Scientist: The surface this binder covers on the target, an Actinomycetes ferredoxin, includes a helix with an exposed isoleucine, a neighbouring loop of mostly small residues, an acidic loop, and a patch bearing a proline and an arginine.

The target sequence is: MDVVIDQGKCIGAGQCAIAASDVFDQRDEDGIVVYVGEPENELVADIHGSHQDAVQNAIDLCPARAIWWGKDVPANITAELPTL

The starting design, a 74-residue minibinder, is: HRRRRIRIVIRVYRRFARNFPELISKFTREMAEEFFDVSESLIEELLSEEPDPELEEVFRIIRRLRRIALRILQ

Predicted starting complex, target first:
Amino acid sequence: MDVVIDQGKCIGAGQCAIAASDVFDQRDEDGIVVYVGEPENELVADIHGSHQDAVQNAIDLCPARAIWWGKDVPANITAELPTL
Amino acid sequence: HRRRRIRIVIRVYRRFARNFPELISKFTREMAEEFFDVSESLIEELLSEEPDPELEEVFRIIRRLRRIALRILQ
Repeated sequence: MDVVIDQGKCIGAGQCAIAASDVFDQRDEDGIVVYVGEPENELVADIHGSHQDAVQNAIDLCPARAIWWGKDVPANITAELPTL
Repeated sequence: HRRRRIRIVIRVYRRFARNFPELISKFTREMAEEFFDVSESLIEELLSEEPDPELEEVFRIIRRLRRIALRILQ
């Protein structure tokens, strides 16, 4: 399943890294969300189904609401992503 | 599992505290209330299961930051 993060919308609070620590981490300098095991600027990841509940929790708890399932991405966010 | 989770929680909230002056400017009052409610409930639950001195320190810091945040965001 595809997951999408908006690093510009993210405020660096870190709820996602707590909720889904196998999927999300934070940049050290500002706490902005990144994917575990991916380059810091990666915005889209294909997530194994075993993480589905943890990712949903991260989506629900994000204070800035900066994380979506790929199917739920707002149209304005999709237009900004280079290769969705 | 529990020990890794506690280390992640401590790391996240220490970073939050370090960056608080910049981060708080990005919060609405409603976002802050939800964030601190969720954060305090999580830390309190973890401490009720097993004491941890570092997590206790983090809990005190988060409670202090909540009080400051709600005064600023009025």

How do they fit together?

Colleague: All the structures and binding outcomes here are computed, not measured. The binder's first helix runs past target Ile18 and Gly14 towards the acidic loop of Asp28, Glu29 and Asp30. Its second helix meets target Gln15, Leu61, Pro63 and Arg65. Each edit is made on the current lead, the best design so far, beginning with this one.

Scientist: Binder Val12 rests against target Gly14 and Ile18. How does predicted affinity change with valine 12 to tyrosine?

Colleague: It falls sharply, and the binder has no reliable predicted placement on the target. That leaves no new contacts to interpret, but a large aromatic ring probably cannot fit where valine lies so close to the target's backbone.

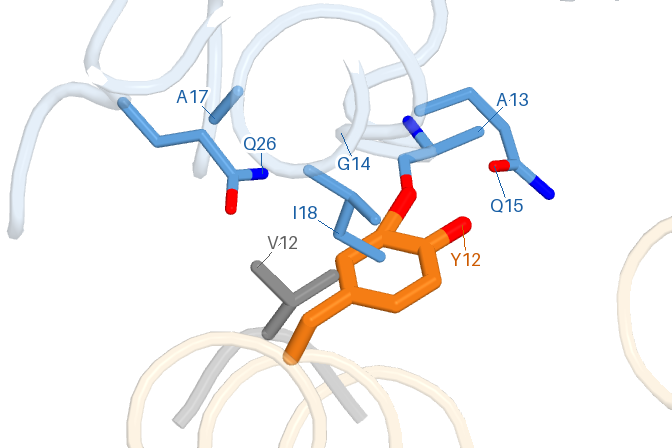
Valine 12 to tyrosine is shown with the old side chain in gray, the new one in orange, and target residues including Gly14 and Ile18 in blue. Dashes in these pictures mark polar contacts in a single prediction; some don't hold up in repeat predictions, and the text doesn't count them.

Scientist: In the second helix, binder Phe35 lies against target Ala13 and Gln15. Does phenylalanine 35 to tryptophan compromise recognition of the target?

Colleague: Yes, predicted recognition suffers. Tryptophan keeps both contacts and also reaches target Pro63, so lost contacts are not the explanation. Its double ring may be too bulky to settle comfortably there.

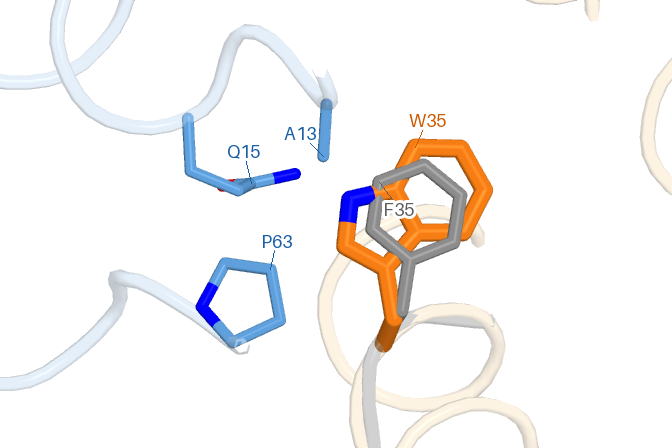
Phenylalanine 35 to tryptophan is shown with target Ala13, Gln15 and Pro63.

Scientist: Binder Ile8, in the first helix, leans on target Ile18. How does isoleucine 8 to alanine affect the thermodynamic favourability of binding?

Colleague: It goes down a long way in the prediction. Alanine makes no lasting contact with the target. Its methyl group is probably too short to help shield target Ile18 from water, even with other binder residues surrounding that side chain.

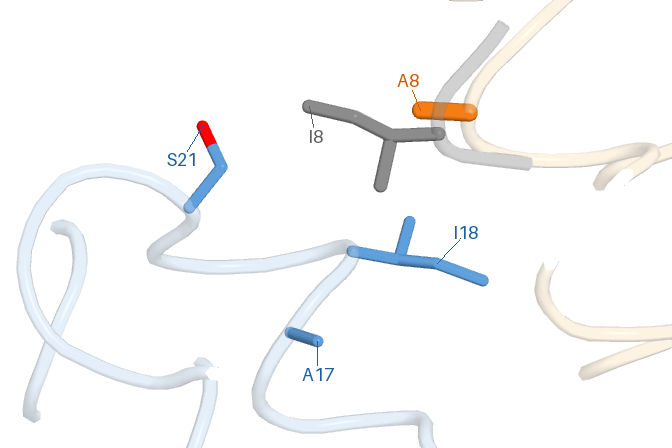
Isoleucine 8 to alanine is shown with target Ala17, Ile18 and Ser21.

Scientist: Further along that helix, binder Asn19 only grazes target Glu29 and Asp30. Does asparagine 19 to leucine compromise binding relative to the current lead?

Colleague: No, it's a predicted improvement, and this design becomes the current lead. Leucine settles against both residues, while binder Arg18 gains a salt bridge to target Asp28 and binder Phe35 reaches target Pro63. Even acidic residues have carbon atoms to pack against, and leucine may use them to steady the helix beside the loop.

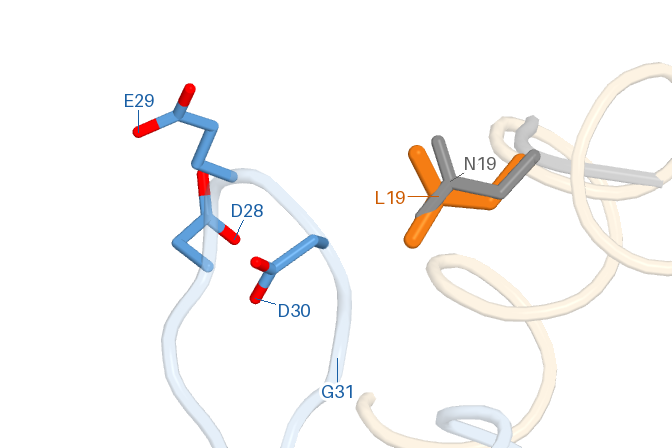
Asparagine 19 to leucine is shown with target Asp28, Glu29 and Asp30.

Scientist: Binder Leu23, late in the first helix, sits on target Gly12. What happens to predicted affinity with leucine 23 to phenylalanine?

Colleague: It falls. The ring touches target Ile11 as well as Gly12, so the contacts alone don't account for the drop. Phenylalanine may be an awkward shape for this part of the loop.

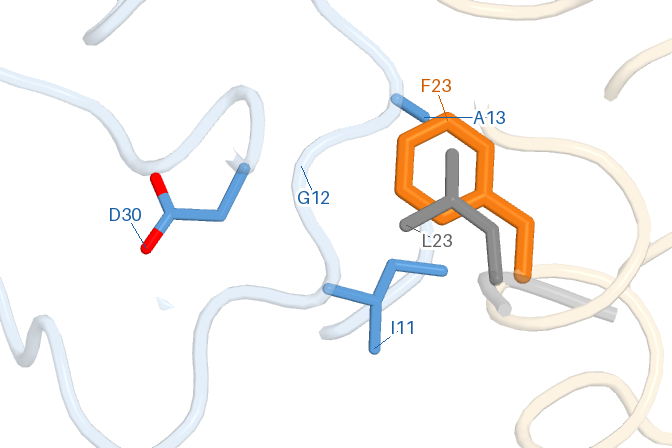
Leucine 23 to phenylalanine is shown with target Ile11, Gly12, Ala13 and Asp30.

Scientist: Back at binder Val12, over target Gly14 and Ile18, does valine 12 to histidine compromise recognition?

Colleague: Yes, severely, according to the prediction. Histidine keeps target Ile18 and forms a hydrogen bond to target Gln26, but leaves Gly14. Binder Val9 also loses target Ile18, and binder Met31 loses target Ile11. The ring seems to wedge the surfaces apart, costing more than the hydrogen bond returns.

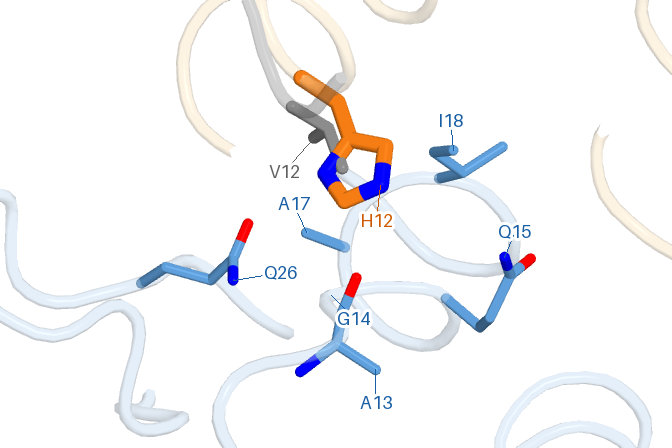
Valine 12 to histidine is shown with target Gly14, Ile18 and Gln26.

Scientist: Binder Leu19 lies against target Glu29 and Asp30. How does leucine 19 to arginine affect the favourability of binding?

Colleague: Computed favourability goes down. Arginine touches target Asp30 and hydrogen-bonds to its backbone, but makes no salt bridge. Binder Arg18 loses both its links to target Asp28, and binder Leu23 comes off target Gly12. A positive charge beside an acidic loop apparently cannot make up for disturbing its neighbours.

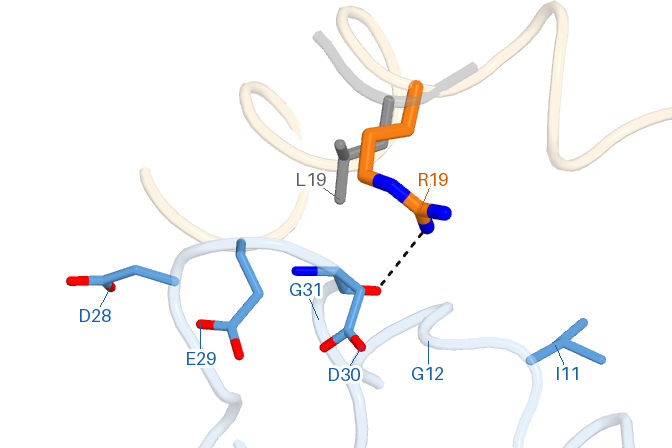
Leucine 19 to arginine is shown with target Gly12, Asp28, Glu29 and Asp30.

Scientist: Does valine 12 to methionine, again at the binder's contact with target Gly14 and Ile18, compromise binding relative to the current lead?

Colleague: Yes, modelled binding is far weaker. Methionine retains only target Ile18, and binder Phe35 loses target Pro63. Since a flexible nonpolar chain fares badly, as both rings do, the likely issue is size: valine is compact enough to nestle against the glycine.

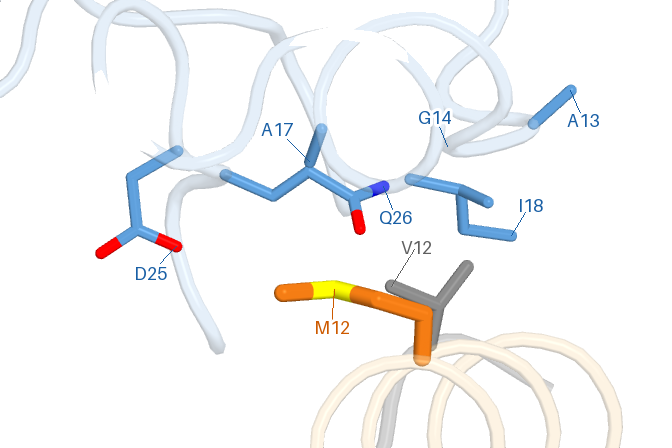
Valine 12 to methionine is shown with target Gly14, Ala17 and Ile18.

Scientist: Binder Leu23 covers target Gly12. Describe the change in predicted affinity with leucine 23 to histidine.

Colleague: It holds about steady, and the current lead keeps leucine. Histidine merely brushes target Ile11, Gly12 and Asp30. This suggests that tight packing here adds little, although the larger phenylalanine carries a cost.

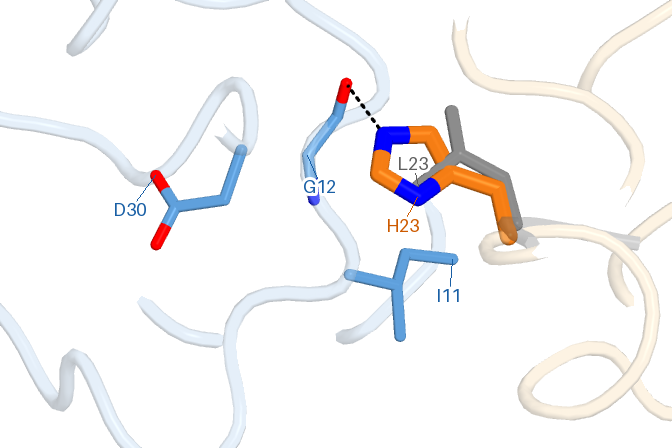
Leucine 23 to histidine is shown with target Ile11, Gly12 and Asp30.

Scientist: Binder Arg15, in the first helix, lies along target Gln26 and Asp28, with a hydrogen bond to the first and a salt bridge to the second. Does arginine 15 to alanine compromise recognition?

Colleague: Yes, recognition is predicted to weaken. Alanine has no stable contact, binder Arg18 loses its salt bridge to target Asp28, and binder Leu19 loses target Glu29. Arg15 probably both grips the acidic loop and positions it for its neighbours.

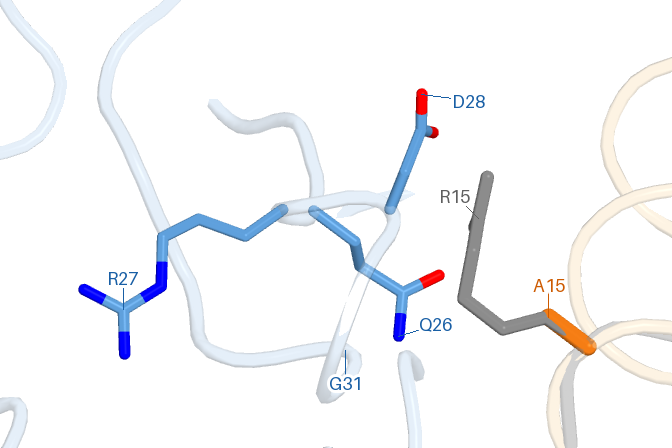
Arginine 15 to alanine is shown with target Gln26, Arg27 and Asp28.

Scientist: One turn on, binder Arg18 forms a salt bridge with target Asp28 and a hydrogen bond to its backbone. How does arginine 18 to lysine affect the favourability of binding?

Colleague: It is expected to go down. Lysine keeps the charge but finds no consistent partner. Binder Met31 also loses target Ala64, and binder Phe35 loses target Pro63. Arginine's broad guanidinium group can engage side chain and backbone together, which lysine's single amino group probably cannot manage here.

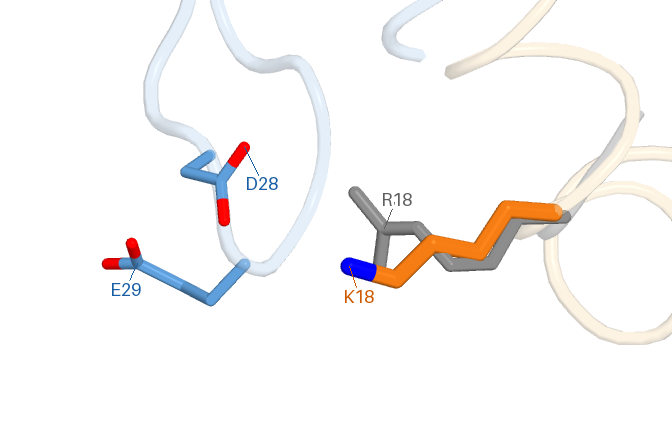
Arginine 18 to lysine is shown with target Asp28 and Glu29.

Scientist: At binder Leu19, beside target Glu29 and Asp30, does leucine 19 to methionine compromise binding relative to the current lead?

Colleague: Yes, predicted binding is weaker. Methionine holds only target Asp30. The binder also loses Arg18's salt bridge, Leu23's contact with target Gly12, and Met31's with target Ile11. Being nonpolar seems insufficient here, and leucine's branched shape likely matters.

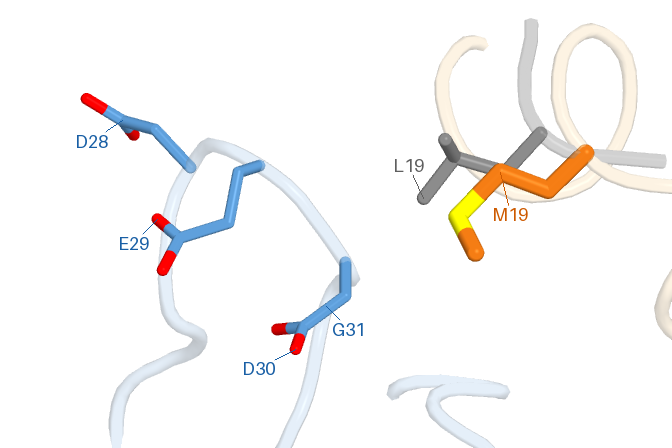
Leucine 19 to methionine is shown with target Asp28, Glu29 and Asp30.

Scientist: Binder Met31, in the second helix, spans target Ile11, Pro63 and Ala64. What does methionine 31 to leucine do to predicted affinity?

Colleague: It lowers it. Leucine just skims target Pro63, and binder Phe35 loses its own contact with that proline. Methionine's longer, more flexible chain is probably what lets it reach between two target loops.

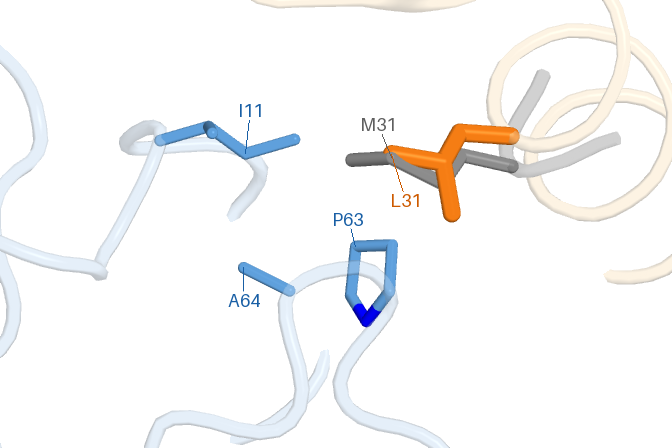
Methionine 31 to leucine is shown with target Ile11, Pro63 and Ala64.

Scientist: In the current lead, binder Phe35 touches target Ala13, Gln15 and Pro63. Does phenylalanine 35 to histidine compromise recognition?

Colleague: No, predicted recognition improves, and this design, with Leu19 and His35, becomes the current lead. Histidine keeps target Ala13 and Gln15 but gives up Pro63, and binder Met31 loses target Ile11, so the contacts don't explain the gain. A smaller, more polar ring may suit the space beside the glutamine, which would also fit tryptophan's poorer showing.

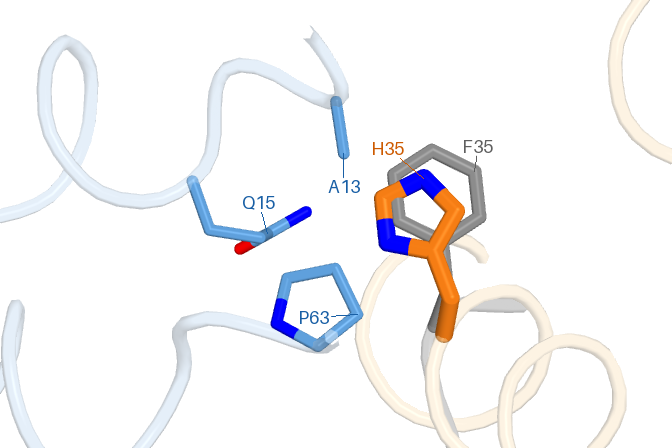
Phenylalanine 35 to histidine is shown with target Ala13, Gln15 and Pro63.

Scientist: Binder Phe27, in the loop between the two helices, rests on target Ile11. How does phenylalanine 27 to methionine affect the favourability of binding?

Colleague: It is essentially unaffected in the prediction, so phenylalanine stays. Methionine keeps the contact, binder Leu23 also reaches target Ile11, and binder Leu19 loses target Glu29. Nonpolar cover seems to be enough here, with or without a ring.

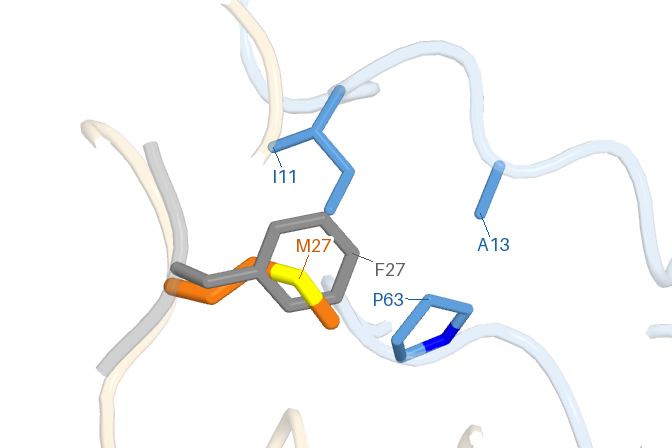
Phenylalanine 27 to methionine is shown with target Ile11, Ala13 and Pro63.

Scientist: Binder Leu19 still meets target Glu29 and Asp30 in the current lead. Does leucine 19 to alanine compromise binding?

Colleague: Yes, computed binding weakens. Alanine falls short of the target, binder Arg18 loses both links to target Asp28, and binder His35 loses target Ala13. Of the residues tried at position 19, only leucine comes with Arg18's salt bridge, suggesting that its fit supports that bond.

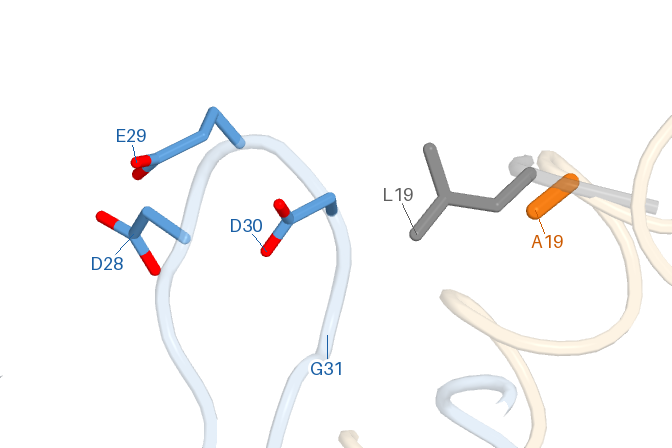
Leucine 19 to alanine is shown with target Asp28, Glu29 and Asp30.

Scientist: Binder Glu34, in the second helix, forms a salt bridge with target Arg65. How does predicted affinity respond to glutamate 34 to aspartate?

Colleague: It falls steeply. Aspartate has no dependable contact, and the binder shifts on the target, with binder Ile8 leaving target Ile18 and binder Leu19 leaving target Glu29. The charge is the same, but a chain one carbon shorter apparently cannot make a salt bridge that helps orient the whole binder.

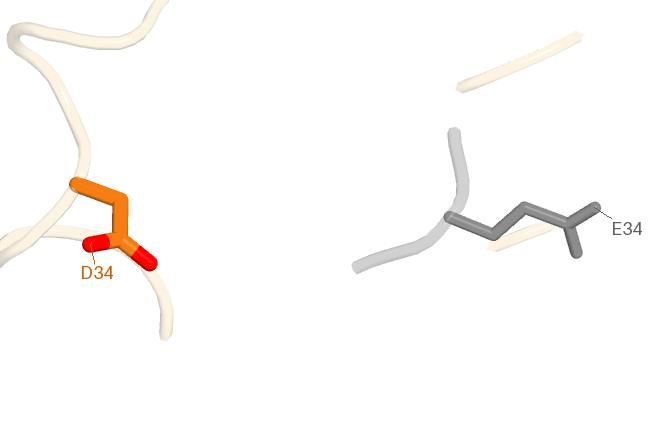
Glutamate 34 to aspartate is shown with the old binder laid onto the new pose and no target residue close enough to draw.

Scientist: With His35 now in the binder, its Arg15 still bonds to target Gln26 and Asp28. Does arginine 15 to alanine compromise recognition in this setting?

Colleague: Yes, predicted recognition is again poorer. Alanine loses hold of the target, and the binder's Arg18 salt bridge and Leu19 contact with target Glu29 disappear as before. Binder Arg11 gains a salt bridge to target Asp25, but that does not appear to replace the grip on the acidic loop.

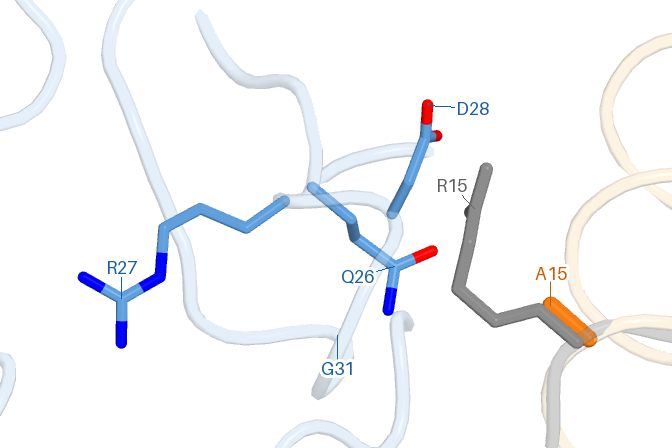
Arginine 15 to alanine is shown with target Gln26, Arg27, Asp28 and Gly31.

Scientist: Which design comes out best overall?

Colleague: The one carrying asparagine 19 to leucine and phenylalanine 35 to histidine. It is predicted to bind far better than the starting design, and its interface is modelled with confidence.

Its sequence is: HRRRRIRIVIRVYRRFARLFPELISKFTREMAEEHFDVSESLIEELLSEEPDPELEEVFRIIRRLRRIALRILQ

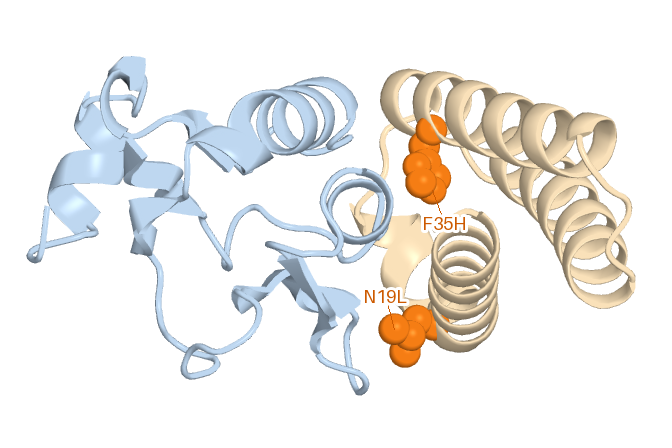
The whole final complex is shown with the target in pale blue, the binder in pale orange, and the side chains that differ from the start as orange spheres.

Scientist: So what does this target want from a binder?

Colleague: The predictions favour closely fitted nonpolar side chains around target Gly14 and Ile18. Binder position 8 needs reach, which isoleucine has and alanine lacks. Position 12 needs to stay compact, as valine is, since every larger residue tried there is heavily penalised.

At the target's acidic loop, they favour binder arginines at 15 and 18 to hold target Asp28, with leucine at 19 alongside. On the binder's second helix, they favour methionine at 31, glutamate at 34 to reach target Arg65, and histidine over larger rings at 35. Binder positions 23 and 27 are more forgiving, accepting histidine and methionine respectively, though phenylalanine at 23 is disfavoured.

The predictions argue against adding bulk just to touch more of the target, and against trimming binder positions 8, 15 or 19 to alanine. They also argue against treating similar residues as interchangeable: lysine at 18, leucine at 31 and aspartate at 34 each keep the general chemistry but seem to lack the reach or shape this surface calls for.